# Fitting a nanobody to Osmia odorant-binding protein 4

On odorant-binding protein 4 from Osmia, the site in question mixes greasy helical side chains with charged and polar ones. A binder must cover the hydrocarbon without stranding those polar groups away from water or a partner. All structures and outcomes here are computed, not measured.

Target sequence: MKYLLVISCLLLVTDVIRADEDIIKVLEEFVKPCAQENKIMPEELSKFNDNELEGEDRARFGCMKACMMKLTGVVVDNEIQEDKFREIMTKINDEDPDKITAKVEIAKACFEEVKENTDECELAYTFIRCIDLKTPA

Starting nanobody sequence: QVQLQESGGGLVQPGGSLRLSCAASGDVSSINIMGWYRQSPGKQRELVATIIFNRIKLHVYSVKGRFTISRENAKNAWYLQMNSLKPEDTGVYYCHAYTFDEGHSWGQGTQVTVSS

In silico complex, binder last:
Amino acid sequence: MKYLLVISCLLLVTDVIRADEDIIKVLEEFVKPCAQENKIMPEELSKFNDNELEGEDRARFGCMKACMMKLTGVVVDNEIQEDKFREIMTKINDEDPDKITAKVEIAKACFEEVKENTDECELAYTFIRCIDLKTPA
Amino acid sequence: QVQLQESGGGLVQPGGSLRLSCAASGDVSSINIMGWYRQSPGKQRELVATIIFNRIKLHVYSVKGRFTISRENAKNAWYLQMNSLKPEDTGVYYCHAYTFDEGHSWGQGTQVTVSS
Repeated sequence: MKYLLVISCLLLVTDVIRADEDIIKVLEEFVKPCAQENKIMPEELSKFNDNELEGEDRARFGCMKACMMKLTGVVVDNEIQEDKFREIMTKINDEDPDKITAKVEIAKACFEEVKENTDECELAYTFIRCIDLKTPA
Repeated sequence: QVQLQESGGGLVQPGGSLRLSCAASGDVSSINIMGWYRQSPGKQRELVATIIFNRIKLHVYSVKGRFTISRENAKNAWYLQMNSLKPEDTGVYYCHAYTFDEGHSWGQGTQVTVSS
């Protein structure tokens, strides 16, 4: 509740520091709880964007990503929520709208590639990997 | 606790370059975000560049293409390479670390002055 009010105020008050508060909010509201739920220690988080994980690490980080996708509302009823994905990307990325729009289209295409997977943790892992590999450097 | 120390600030002419260094000590294995902020006179401290999970690099629009954040492989130091400096880049630059358990840690700041 308290942080929902803060998010609303970010649009009105804090143009200069907006990017910093948005990034920290995403980490505290979504990353931290989902890492804790999946027994991922803070020092292991460097593996979060590792596209070559296998075994237990792949399962844990896949489940962490699935947790985050559910908490953010990016995927609801096996459908990507384009507007929510754009909102999250705007909070944690640079402010180039063209790059965000391109990433939205990549995410839509990637979700179609993985949506038939019934293992939600593997679906989430391969979804994020697809986006990462298709996004230009 | 994580302790941070900046170095590399100074006076430079417009168009010049500086390289800032941040040395981290203490519980450095748990740093989840490392970065650089700056504060110009009369303004709030603002993000300049950050590395998330030791891999994802973000730069704010005003410095993109001119500044590059990087880290040393040992994870005890990170840097801000500042090229094509402009007078509006003048300010105190703070290195920053964030851990989920301890929150924010800040350095003491290093002055960067860009003037003819």

Numbering runs sequentially along each chain, not by an antibody scheme. Target residues are marked as such; all others belong to the binder. Each step modifies the best design so far and is judged against it.

## The hydrophobic patch and its rim

Q: Do F53->Y, L58->I and Y98->F improve binding?

A: No, the prediction is a regression. Beforehand, F53 in CDR2 rests on target L27, V31, L45 and F48, L58 touches target I23 and N93, and Y98 in CDR3 hydrogen-bonds to target E28. The variant has no reliable pose, but adding a hydroxyl among greasy residues and removing one beside an acid could both be costly.

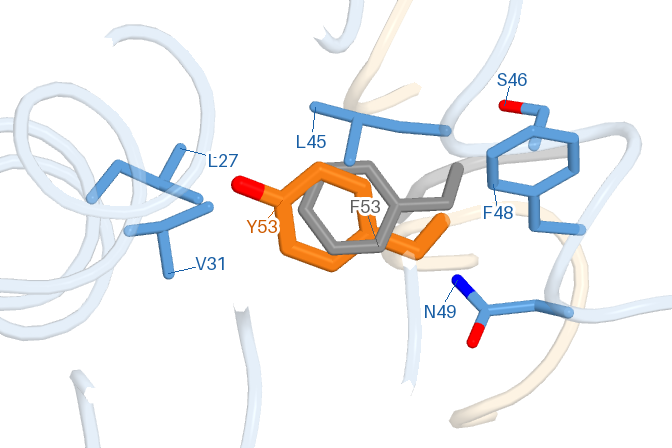
F53->Y near target L27, V31, L45 and F48, with the old side chain gray, the new one orange and target residues blue. Each close-up shows one of several predicted models, with close polar atoms joined by dashes; a bond that most other predictions lack is treated as absent in the text.

Q: With S30->F and F100->E, does the design retain, exceed or fall short of the best binding so far?

A: Predicted binding falls short. S30 in CDR1 only grazes target P42, while F100 in CDR3 covers target L27, V31, K32 and L45. No dependable pose emerges, though a carboxylate seems a poor replacement for a ring on this largely nonpolar surface.

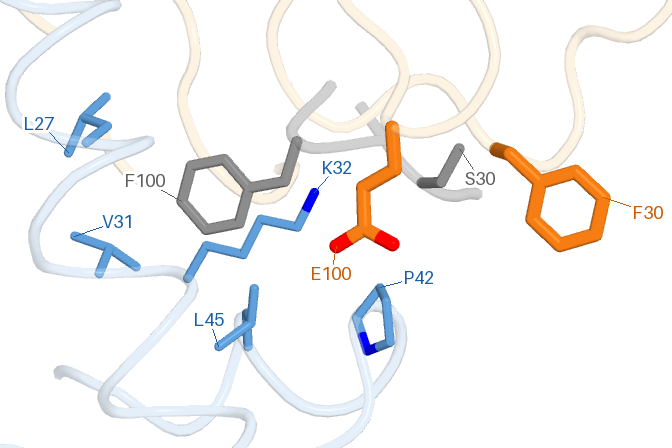
F100->E and S30->F, with target L27, V31, K32, P42 and L45.

Q: After N32->L, F53->L and L58->R, does binding go down?

A: No, it is predicted to rise greatly, and all three substitutions carry forward. L32 trades a hydrogen bond to the backbone of target P42 for packing on target L27 and L45. The smaller L53 keeps target L27, while R58 keeps target I23 and forms a salt bridge with target D94. F100 shifts toward target E28 and P42. Better matching of both hydrocarbon and charge may explain the shared gain.

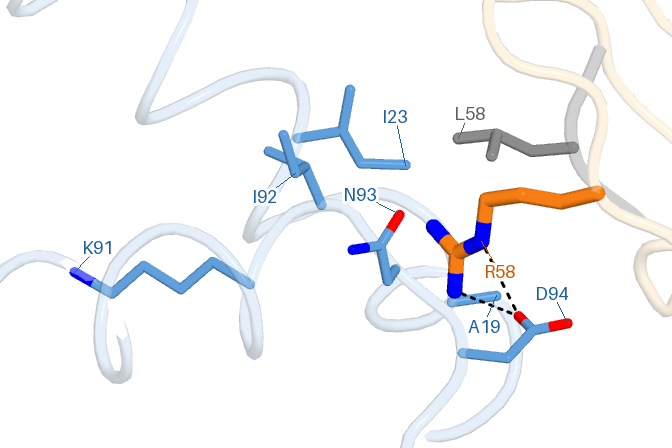
L58->R among target I23, K91, I92, N93 and D94.

## CDR2 and the acidic edge

Q: Are R55->D and F100->Y an improvement?

A: No, a regression is predicted. D55 still touches target N49 but cannot keep arginine's salt bridge to target D132. Y100 hydrogen-bonds to target Q36 and K32 and reaches target L45, yet leaves target L27 and E28. Either loss could outweigh the new contacts.

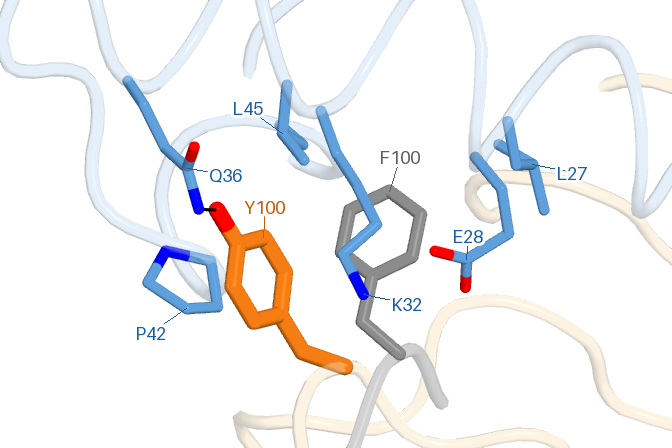
F100->Y with target L27, E28, K32, Q36, P42 and L45.

Q: Where do I52->L and R58->E leave binding?

A: Far short of the best design so far, by prediction. L52 only brushes target I23, where isoleucine packs against it. E58 loses the salt bridge to target D94 and finds no lasting partner, plausibly because the two acids repel. The pose shifts, and L53 and F100 come off target L27.

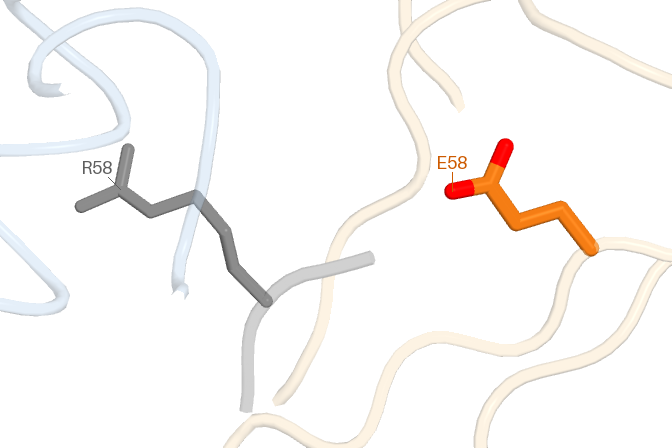
R58->E, with the old binder overlaid on the new pose and no target residue near enough to draw.

Q: Do S30->K and R55->K weaken binding?

A: No, predicted binding goes up, and both are kept. K30 packs on target E43, which serine hardly reaches. K55 preserves arginine's contact with target N49 and its salt bridge to target D132. Added positive charge near an acid may help, but neither substitution is tested alone.

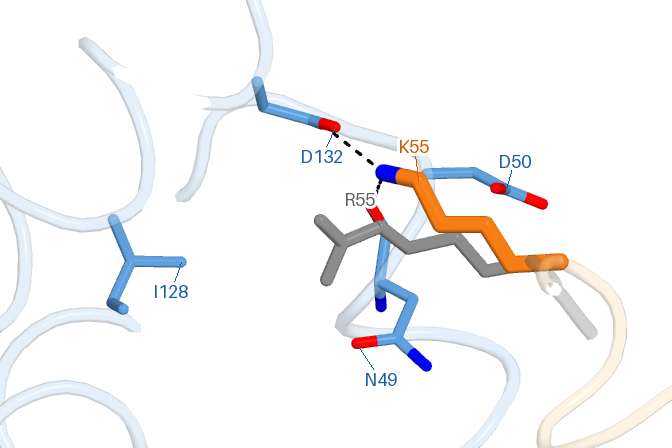
R55->K near target N49, D50, I128 and D132.

Q: Does pairing L53->S with N54->Y improve binding?

A: No, the computed result is a regression. S53 gives up leucine's packing on target L27 and its backbone hydrogen bond to target N49. Y54 reaches target L45, where asparagine only skims target S46 and D50. However, L32 loses target L45, so the ring may merely displace an existing contact.

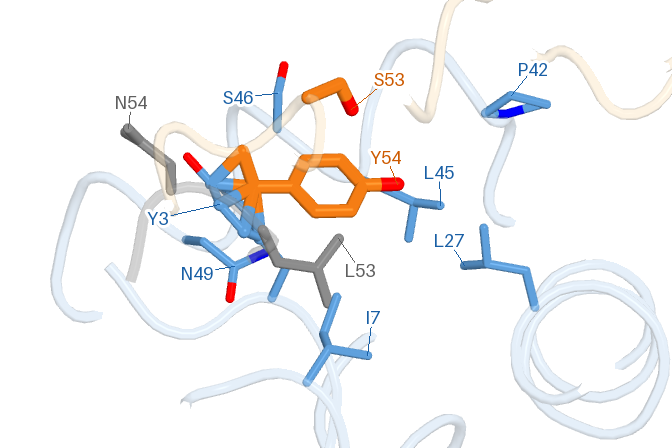
N54->Y and L53->S near target L27, P42, L45, S46 and N49.

## CDR3 and the helix it faces

Q: With K30->F and Y98->I, is binding retained, exceeded or reduced?

A: It is predicted to fall far short. F30 adds target P42 to lysine's contact with target E43. I98, however, scarcely reaches target I24, which tyrosine covers, and cannot hydrogen-bond to target E28. L53 and F100 leave target L27, and E102 comes near the like-charged target E28. The shorter side chain at 98 may support this region poorly.

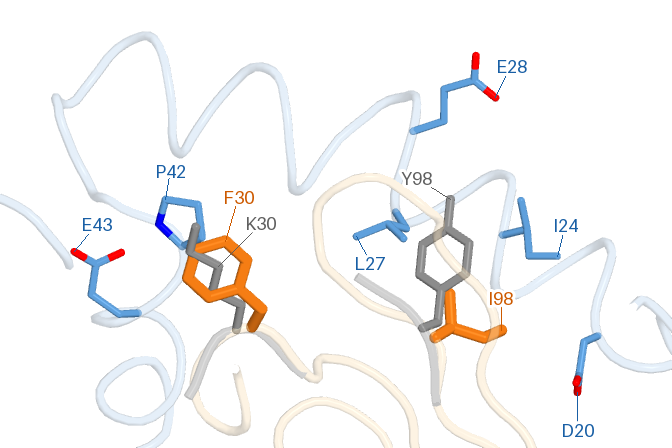
Y98->I and K30->F near target I24, L27, E28, P42 and E43.

Q: Does binding drop after I33->G, Y98->F and F100->W?

A: Yes, the predicted drop is large. Glycine has no side chain to continue I33's packing on target I23 and L27. F98 touches target I24 and L27 but lacks the hydroxyl that bonds to target E28. W100 leaves target L27 and E28 for target A35, Q36 and L45. The new packing apparently cannot repay these losses.

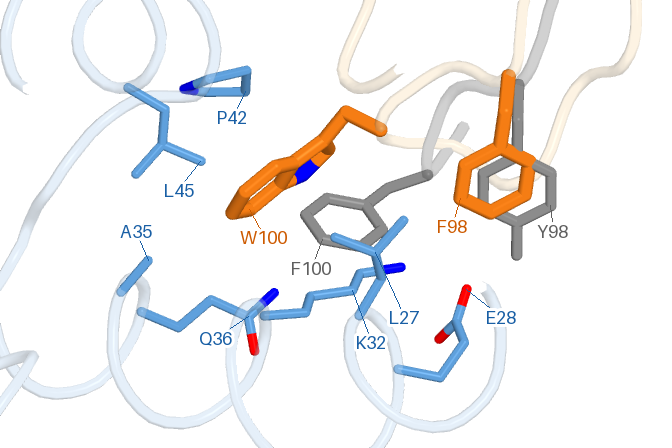
F100->W and Y98->F near target L27, E28, K32, A35, Q36 and L45.

Q: Do H96->K, Y98->W and H104->I make a better binder?

A: No, a large regression is predicted. K96 turns a faint contact with target D20 into a salt bridge. W98 exchanges tyrosine's hydrogen bond for packing across target I24, L27 and E28. I104 loses histidine's light touch on target I24, and L53 leaves target L27. These mixed changes do not readily explain so large a decline.

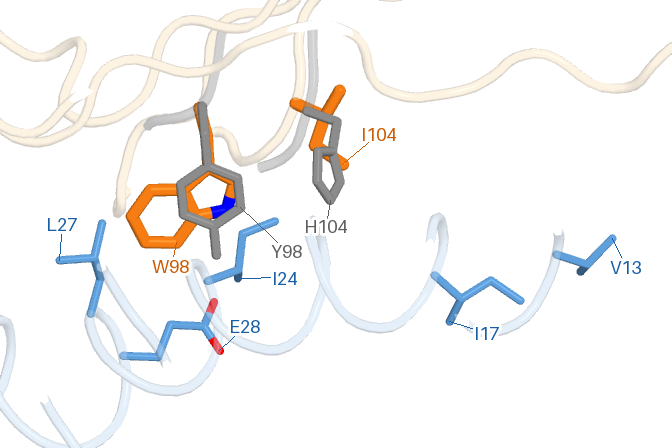
Y98->W and H104->I near target I24, L27 and E28.

Q: How does binding with S29->T, L53->Y and Y98->D compare with the best design so far?

A: It falls far short in the prediction. Beforehand, S29 touches target E43, L53 target L27, and Y98 target I24 and E28. The variant cannot be placed with confidence. Aspartate may repel target E28, and tyrosine at 53 again accompanies an uncertain pose, though never as the sole substitution.

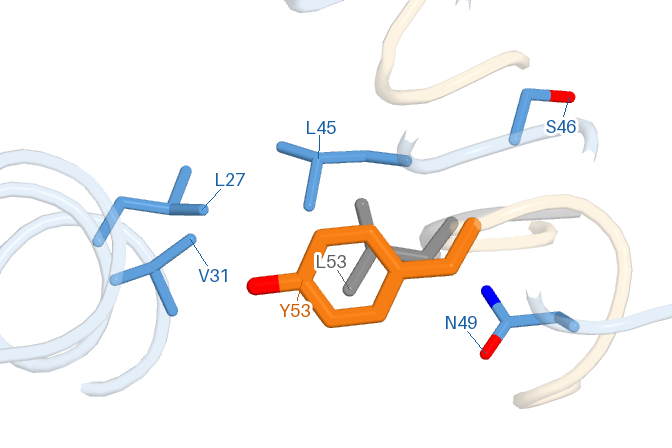
L53->Y near target L27, V31, L45, S46 and N49.

## Where the loops share the surface

Q: Do L53->F, R58->L and H104->D lower binding?

A: Yes, modelled binding falls sharply. F53 regains its starting contacts with target V31, L45 and F48, while D104, like histidine, just grazes target I24. But the pose shifts: L58 sits on target D15 and I17, away from arginine's partners, target N93 and D94. K55 also loses target D132. Broader packing at 53 does not seem to offset the lost polar contacts.

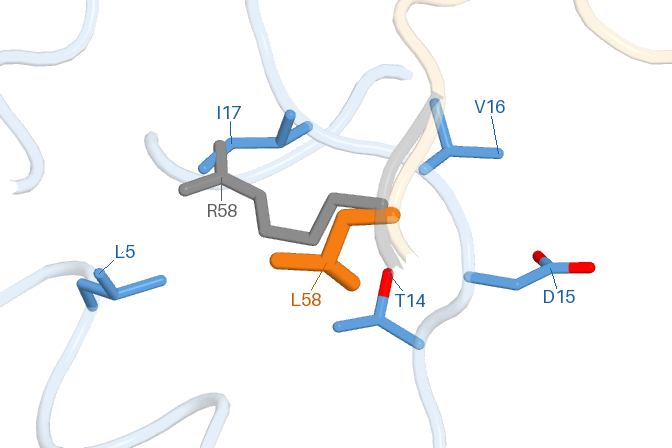
R58->L near target T14, D15, V16 and I17, with the old binder overlaid on the new pose.

Q: Are I56->L and Y98->R an improvement?

A: No, the predicted regression is large. I56 has only slight contact with target I92 and N93 to lose, whereas Y98 engages target I24 and E28. Arginine could in principle pair with that acid, but might cover the neighbouring hydrocarbon poorly. Without a trustworthy pose, this remains conjecture.

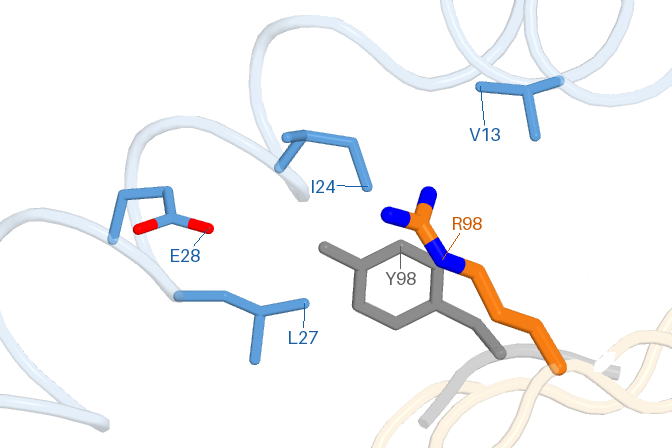
Y98->R near target I24, L27 and E28.

Q: Does a variant with L32->N, R58->L and T99->S match, exceed or trail the best design so far?

A: It is predicted to trail far behind. N32 swaps packing on target L45 for its original hydrogen bond to the backbone of target P42. L58 loses target N93 and D94, and position 99 makes no stable contact either way. The pose shifts again, as in step 12, suggesting that R58 helps orient the improved binder.

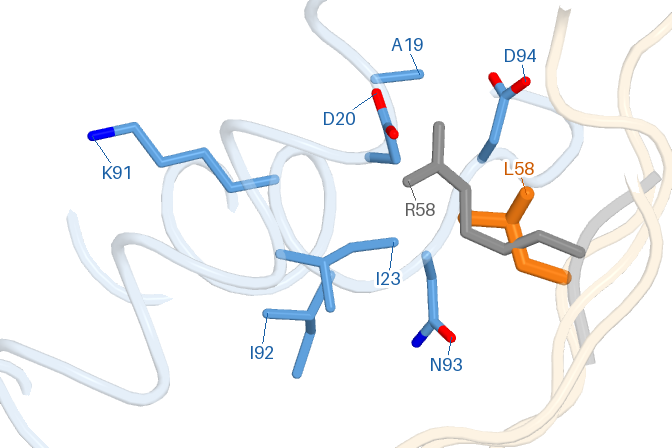
R58->L among target I23, K91, I92, N93 and D94.

Q: After I33->L and Y98->W, does binding go down?

A: No, it is predicted to go up, and both are kept. L33 retains target I23 and L27 and adds target I24. W98 gives up the hydrogen bond to target E28 but packs across target I24, L27 and E28, as in step 10. That earlier decline may therefore stem from K96 or I104, or tryptophan may need L33 beside it.

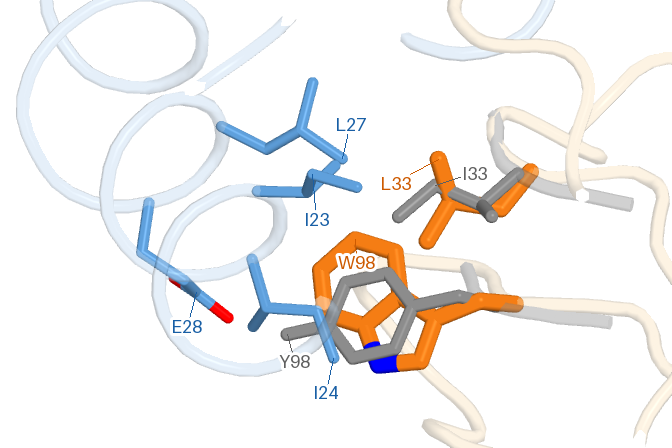
Y98->W and I33->L against target I23, I24, L27 and E28.

## The whole interface

The best design overall comes from step 15, with a confidently modelled interface and far better predicted binding than the start. It carries S30->K, N32->L, I33->L, F53->L, R55->K, L58->R and Y98->W.

Final sequence: QVQLQESGGGLVQPGGSLRLSCAASGDVSKILLMGWYRQSPGKQRELVATIILNKIKRHVYSVKGRFTISRENAKNAWYLQMNSLKPEDTGVYYCHAWTFDEGHSWGQGTQVTVSS

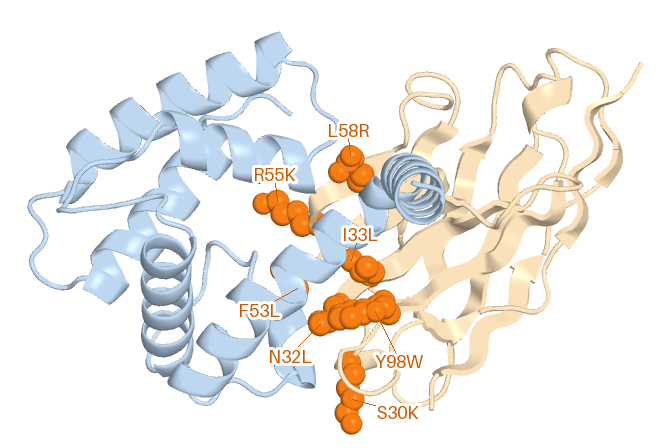
The final complex, with the target pale blue, the binder pale orange and side chains that differ from the start as orange spheres.

Q: What does this target want from a binder?

A: The predictions favor hydrophobic cover over target I23, I24, L27 and L45: leucines at 32, 33 and 53, isoleucine at 52, phenylalanine at 100 and a large aromatic at 98, either tyrosine or tryptophan alongside L33.

Around that patch they favor long, basic side chains, with K30 against target E43, K55 paired with target D132 and R58 beside target N93 and D94. The unchanged Y37 hydrogen-bonds to target D20, as H59 and K64 do to target D94.

They disfavor designs with acids at 55, 58, 98 or 100, glycine at 33, serine or tyrosine at 53, or a return to leucine at 58. Extra contacts also tend not to help when L53 or F100 leaves target L27. Because every step combines substitutions, these preferences for individual positions remain inferences.